Designing a minibinder against an SDR family oxidoreductase

A tryptophan on one of the target's helices offers a broad aromatic face for a binder to lean on. The target is an SDR family oxidoreductase, and the binder is an 83-residue minibinder. All structures and binding outcomes here come from computation, with nothing measured.

Target sequence: MSPARAAVGEDAPHPRDPFTVEQRAPHDRLPRPHHPRHRRRRRDRRRDRPAPRPRRRARPRRRPHRRLRRRDRRRDGRRAVVFDLESEDEIRSAIEGRDLYGVVNCGGWGGEIATPMDTDIAVFDKVMSINARGSLLVTKYASREMVRRGAGGAIVNVSSQASLVALSGHISYGSSKAALDNITRVSALELGGYGIRVNSVNPTVVMTPMSAWYWGRPEIEGPFLEAMPLHKWATEDDIAGPIAFLLSDDAGMISGVSLAIDGGYSSR

Starting binder: MTEEQIEELREAVVELMEELEPDPEEIEEEYSEEEIEKIKNGELPGAKNLMALSSNPDYAYGNILVFADGEIELALSPAPELE

This is the structural model for those sequences.
Amino acid sequence: MSPARAAVGEDAPHPRDPFTVEQRAPHDRLPRPHHPRHRRRRRDRRRDRPAPRPRRRARPRRRPHRRLRRRDRRRDGRRAVVFDLESEDEIRSAIEGRDLYGVVNCGGWGGEIATPMDTDIAVFDKVMSINARGSLLVTKYASREMVRRGAGGAIVNVSSQASLVALSGHISYGSSKAALDNITRVSALELGGYGIRVNSVNPTVVMTPMSAWYWGRPEIEGPFLEAMPLHKWATEDDIAGPIAFLLSDDAGMISGVSLAIDGGYSSR
Amino acid sequence: MTEEQIEELREAVVELMEELEPDPEEIEEEYSEEEIEKIKNGELPGAKNLMALSSNPDYAYGNILVFADGEIELALSPAPELE
Repeated sequence: MSPARAAVGEDAPHPRDPFTVEQRAPHDRLPRPHHPRHRRRRRDRRRDRPAPRPRRRARPRRRPHRRLRRRDRRRDGRRAVVFDLESEDEIRSAIEGRDLYGVVNCGGWGGEIATPMDTDIAVFDKVMSINARGSLLVTKYASREMVRRGAGGAIVNVSSQASLVALSGHISYGSSKAALDNITRVSALELGGYGIRVNSVNPTVVMTPMSAWYWGRPEIEGPFLEAMPLHKWATEDDIAGPIAFLLSDDAGMISGVSLAIDGGYSSR
Repeated sequence: MTEEQIEELREAVVELMEELEPDPEEIEEEYSEEEIEKIKNGELPGAKNLMALSSNPDYAYGNILVFADGEIELALSPAPELE
């Protein structure tokens, strides 16, 4: 029994501790199904140039926003539009007047790894603005269109296991997803009379080539998978299936829930 | 929704996840090996966490819009500006 360690707090894991676990959730970044052999080759020879580019310390440059359009055709044949989740005007313009049945809110940014006393409030505000406020704005305008259509609808919010249980270092991200889960419950309550169902999914880490840089480290992977009863990483299909089910007529009496897709992690 | 529409939605969710994934080779060109190692260890000053490193530089988030006629549209949101 070591009550002194809990009281002192100086022995608590620090954000710079390499053993601090960070969740990479599909709602922050939805990973692609990639075969590692197709994506892992460094191609210095393939990129053999007379003057190699200097390595930079600056983060990637943001592209300018594209003007929102009701329809932009992609090469693979599926339509895409662009809107900034922090901009109410862009969200409204992309959604108003459209004949919607359903929405999946996949938005999410992880922010930083920090303890409560080291939290950068500007980062916290940004994480909340994107993950919670942005999803609420989409819900606001999409539900208006569903009500006007008068034939019901369904909304799925991609939340996280970090809403259900604490993950060390994830105070801003977890708070935003907890807020999103409450938006789910209140939306289900208020919109039910219009035949609109609203649910969350709460995924664990989806293993991708990029997430493997952190989650594939033995000192992180081992303890994480040991804590998860199914002892295996989620795949993209593991998340996509439950989302599609919740939007389907088979989920007709399911509304206001947060569905863990985490291999039993949060139930222990 | 029909079984076919449900399957199309499932495929759209996977497709959105693919659109949001950065190319590992582009990440390795943008950051030095030292910077990547620091990010993996949570040590890069002013850097965002590992999630920021794994963000697509163009689009970091998305939504799926499902229309009454069964048509599905991906909605992409620009990546946030990182300090």

The starting binder lays its first helix against the target's E236 to S248, gathers side chains around the target's M210 and W213, and pairs its two strands with the target's backbone. Each variant below is compared with the reference, the best design so far. Replacements are always in the binder, and the residues they contact belong to the target.

1. How should the variant with E19->P, Y59->S and I64->R rank against the reference in predicted binding? Result: Far below it. No reliable pose emerges, so only the old contacts can guide us. Binder E19 has no lasting partner, Y59 rests on V82, and I64 both touches V104 and pairs with its backbone. Proline may disrupt the first helix, and arginine may suit a nonpolar spot poorly, but the causes cannot be separated.

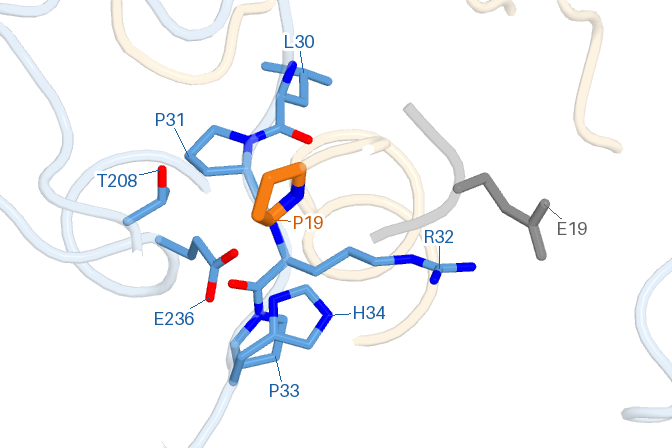
E19->P, overlaid on the earlier design's pose near target H34, T208 and E236, with the old side chain gray, the new one orange and target residues blue. Only one of the repeated predictions is pictured each time, with dashes for its possible hydrogen bonds; only those that persist from model to model count as bonds in the text.

2. Are E33->Y, G62->Y and E73->W predicted to be harmful or helpful? Result: Harmful, apparently. Binder Y62 keeps its backbone bonds to C106 and G107, and position 33 stays clear of the target. Binder W73 still lies against R79 and R98 but cannot form glutamate's salt bridges to them. That loss may matter, as may a shift that takes binder L82 off W109.

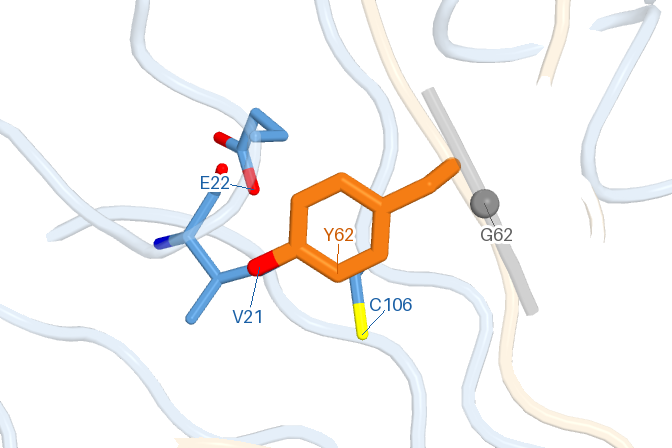
G62->Y with target V21, E22 and C106.

3. Does predicted binding rise after P22->M, E35->Q and L76->F? Result: No, it stays flat. Binder F76 preserves the backbone pairing with V81 and F83 and adds packing on L68 and A80. However, binder M22 only grazes M210, where proline sat snugly, and Q35 hardly reaches R59. Gains and losses may cancel.

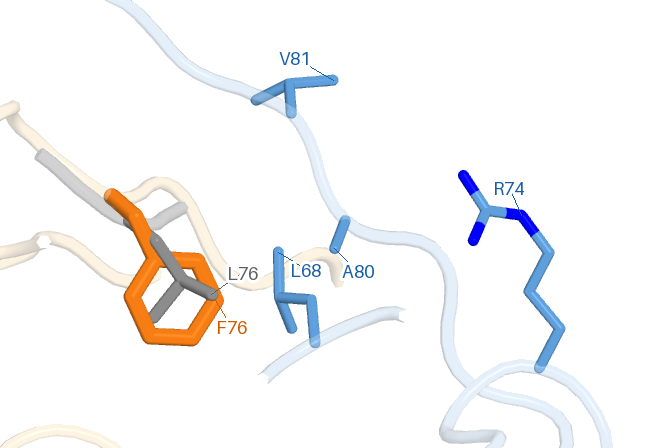
L76->F with target L68, R74, A80 and V81.

4. What change in predicted affinity follows A47->Y, N63->V and A75->F? Result: Predicted affinity rises, and this variant becomes the reference. Binder V63 gives up asparagine's hydrogen bond to N105 and settles against F83 and V138. Binder F75 reaches V81 and A94 as well as F83, the partner alanine already had. Y47 finds no lasting partner in this pose. Fuller nonpolar packing around the target's F83 is a plausible reason, though no replacement is tested alone.

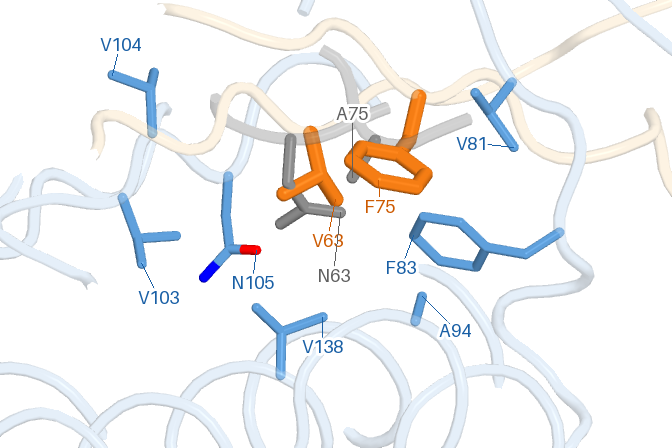
N63->V and A75->F with target V81, F83, A94, N105 and V138.

5. Where does the variant with P24->I, K48->N and Y61->A rank in predicted binding? Result: Above the reference, which it replaces. Binder I24 extends proline's contact with M210 to P209 and W213, and N48 meets I113 where lysine had no partner. Binder A61 abandons tyrosine's hydrogen bonds to G107 and S135 and most of its packing. Meanwhile the binder's loop moves in: G46 bonds to the G111 backbone, L50 meets W215, and L53 meets G107. Removing the bulky ring may let that loop settle.

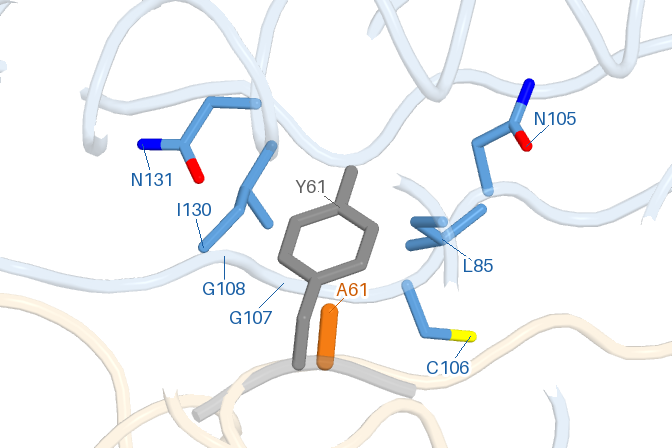
Y61->A with target L85, N105, C106, G107, G108 and I130.

6. Do R10->K, N49->G and M51->G harm or help predicted binding? Result: Neither, apparently, so the reference stands. Binder K10 adds A240 and A244 to arginine's contact with G241. The glycines surrender binder N49's bonds to G110 and W215 and M51's packing on S160. Either these loop contacts contribute little, or lysine makes up for them.

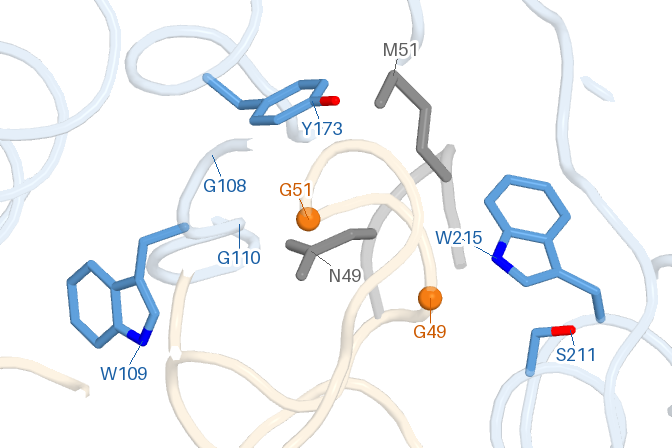
M51->G and N49->G, with the old binder overlaid on the new pose, near target G110, Y173, S211 and W215.

7. Is binding expected to rise after R10->K, F67->E and A68->S? Result: No, it stays flat. Binder K10 again spreads onto A240 and A244. Binder E67 trades phenylalanine's packing on R98 and L100 for a salt bridge to R98, while S68 keeps its backbone pairing and adds a hydrogen bond to D99. Polar contacts seem an even exchange here.

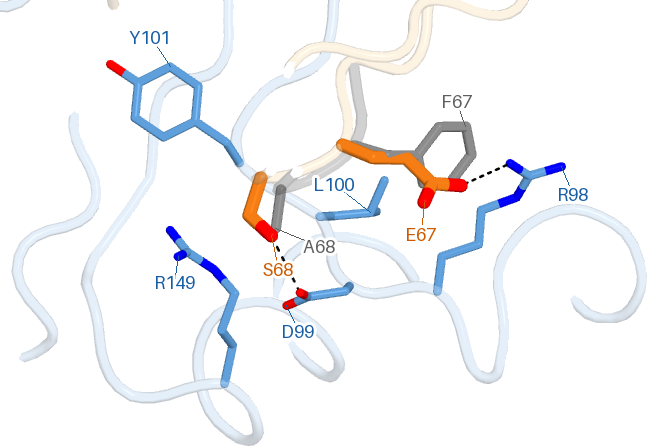
A68->S and F67->E with target R98, D99, L100 and R149.

8. How does predicted affinity respond to N49->G, A52->S and A68->S? Result: It holds steady. Binder G49 loses G110 but keeps the backbone bond to W215, S52 merely brushes Y173 and V206, and S68 again bonds to D99. With lysine absent this time, the outcome strengthens the inference that binder N49's side chain is dispensable.

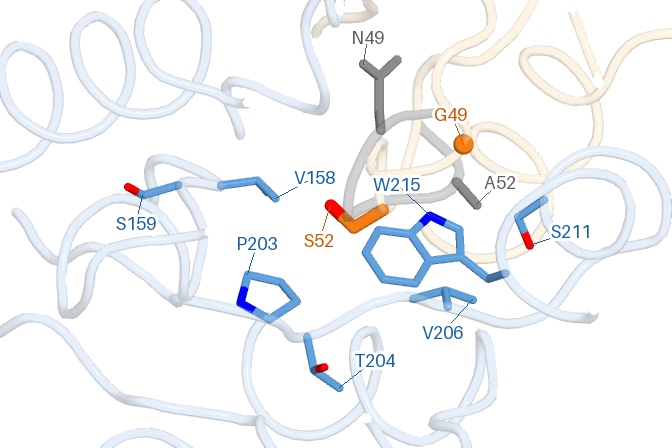
N49->G and A52->S with target V158, V206, S211 and W215.

9. How should the variant with R10->K, I24->P and F67->D rank in modelled binding? Result: Level with the reference. Binder K10 packs as before, and D67 loses phenylalanine's hold on R98 and L100. The restored P24 now touches P209, M210 and W213, just as isoleucine does. This suggests that isoleucine is not what sustains the gain in variant 5.

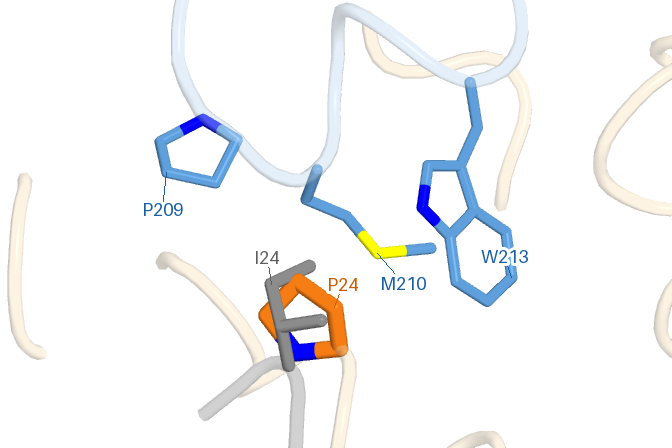
I24->P with target P209, M210 and W213.

10. Are M17->L, E21->D and L53->I expected to be harmful or helpful? Result: Neither, apparently. Binder L17 keeps E236 and swaps I239 for C106. The shorter D21 holds the hydrogen bond to T208 but loses M210. Binder I53 stays on G107 while moving from C106 and V158 to G108 and Y173. These similar side chains seem to find comparable contacts.

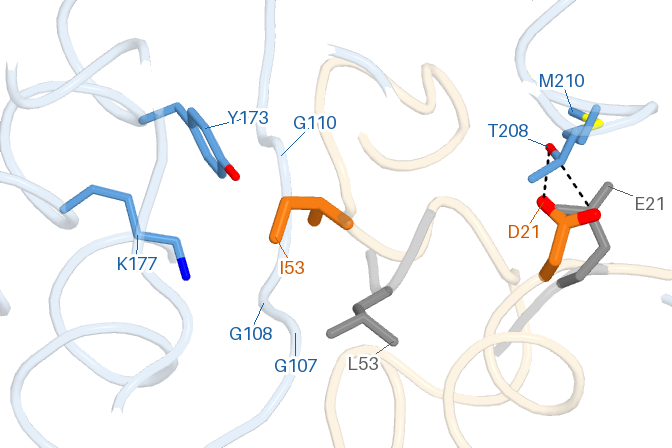
E21->D and L53->I with target G107, G108, Y173, T208 and M210.

11. Does modelled binding rise after E18->W, E19->V and I36->Y? Result: No, it falls. Binder W18 replaces a like-charge encounter with E236 by packing, which looks attractive, and V19 loses only a glancing touch on R73. Binder Y36 keeps isoleucine's contact with W213, but I27 and E28 lose theirs, and N48 leaves I113. The larger ring may crowd the cluster around the target's tryptophan, or valine may weaken the first helix.

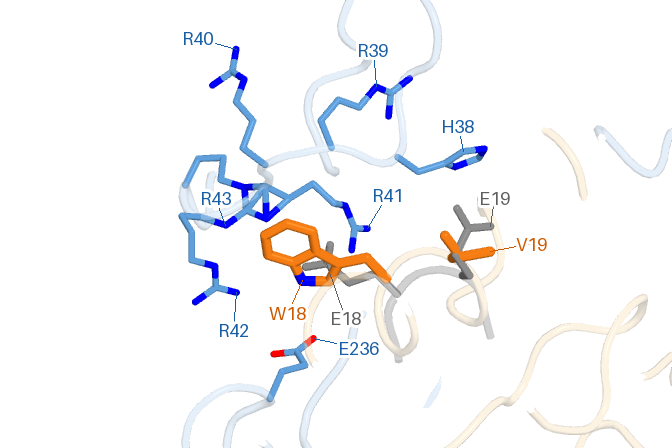
E18->W and E19->V with target H38 to R43 and E236.

12. What happens to predicted affinity with R10->K, L50->P and F67->E? Result: It holds steady. Binder P50 stays on W215 and exchanges L167 for H170. K10 repeats its wider packing, and E67 again forms a salt bridge with R98. The loop seems to accept either nonpolar residue beside the target's W215.

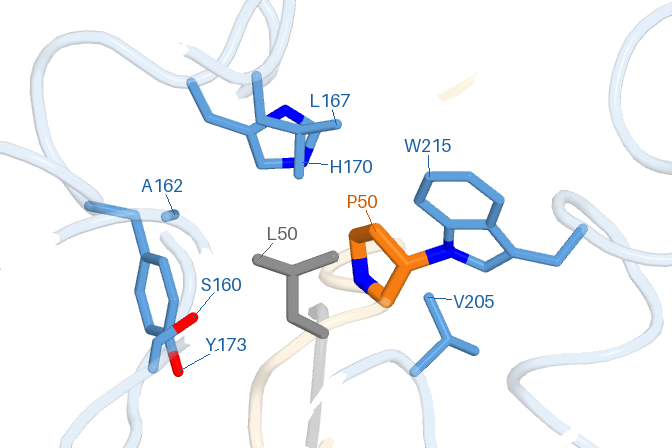
L50->P with target L167, H170, Y173 and W215.

13. Where does the variant with L9->M, P22->L and E34->Y rank in predicted binding? Result: Below the reference. Binder M9 keeps L247 but loses leucine's contact with A244. Binder L22 scarcely reaches M210, and position 34 has no partner either way. Since variant 3 also loosens position 22 and stays level, suspicion leans toward position 9, without proof.

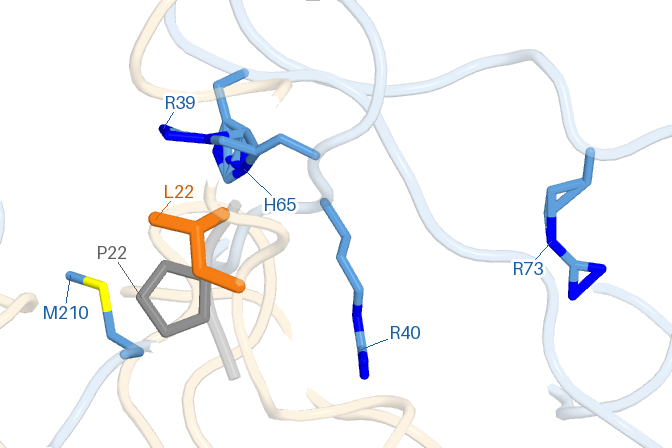
P22->L with target R39, R40, H65, R73 and M210.

14. Do E15->D, L16->M and E30->M harm or help modelled binding? Result: Neither, apparently. Binder D15 retains the salt bridge to R78, M16 still rests on C106, and M30 loses only a faint contact with R63. Keeping the charge at position 15 and the nonpolar character at 16 appears sufficient.

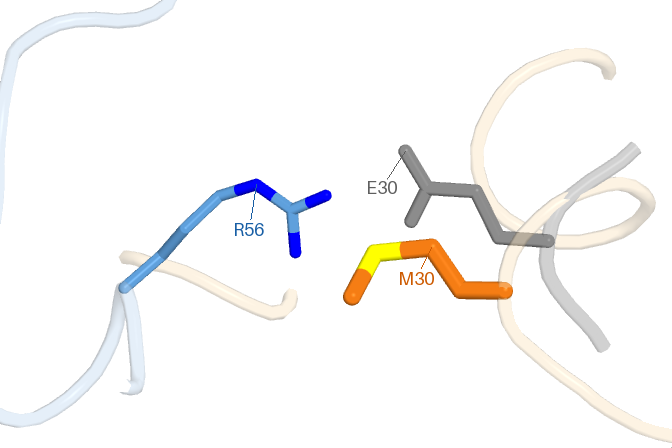
E30->M, with the old binder overlaid on the new pose, near target R56.

15. Does predicted binding rise after L9->Q, E37->D and S77->N? Result: No, it falls. Binder Q9 keeps L247 and loses A244, as methionine does. Position 37 remains away from the target. Binder N77 preserves serine's packing and hydrogen bond with L85, though neighboring P78 leaves D84. Both variants that replace binder L9 fall, suggesting that its branched side chain fits this helical surface well.

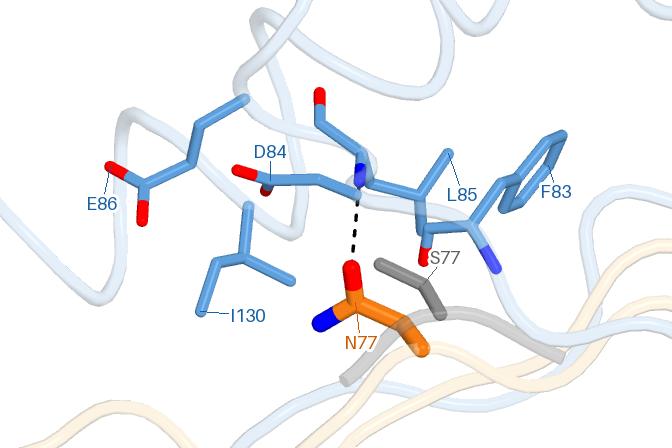
S77->N with target F83, D84, L85 and E86.

The best design is variant 5, predicted to bind better than the start and modelled with a confident interface. It carries A47->Y, N63->V and A75->F from variant 4, plus P24->I, K48->N and Y61->A. In its pose, binder Y47 rests on the target's M210.

Final binder: MTEEQIEELREAVVELMEELEPDIEEIEEEYSEEEIEKIKNGELPGYNNLMALSSNPDYAAGVILVFADGEIELFLSPAPELE

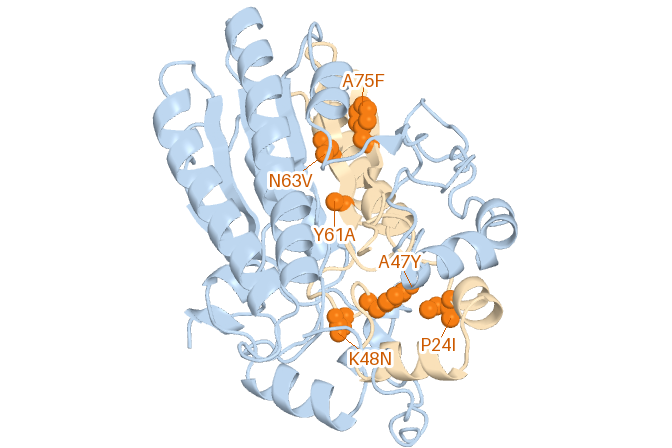
The whole final complex, with the target pale blue, the binder pale orange and side chains that differ from the start as orange spheres.

What does this target want from a binder? The predictions favor strands that pair with the target's V81 to F83 and D99 to C106, with nonpolar side chains at binder positions 63 and 75 covering F83. They favor leucine at binder position 9 against A244 and L247, and compact nonpolar residues at 24, 27 and 36 around W213. A small residue at 61 accompanies a closer fit of the binder's loop, and acids at 15 and 73 complement the target's R78 and R98. Binder positions 10, 49, 67 and 68 appear tolerant.

Replacements to avoid, each judged only alongside others, are proline within the first helix, arginine at 64, methionine or glutamine at 9, and large aromatic rings at 36, 62 or 73.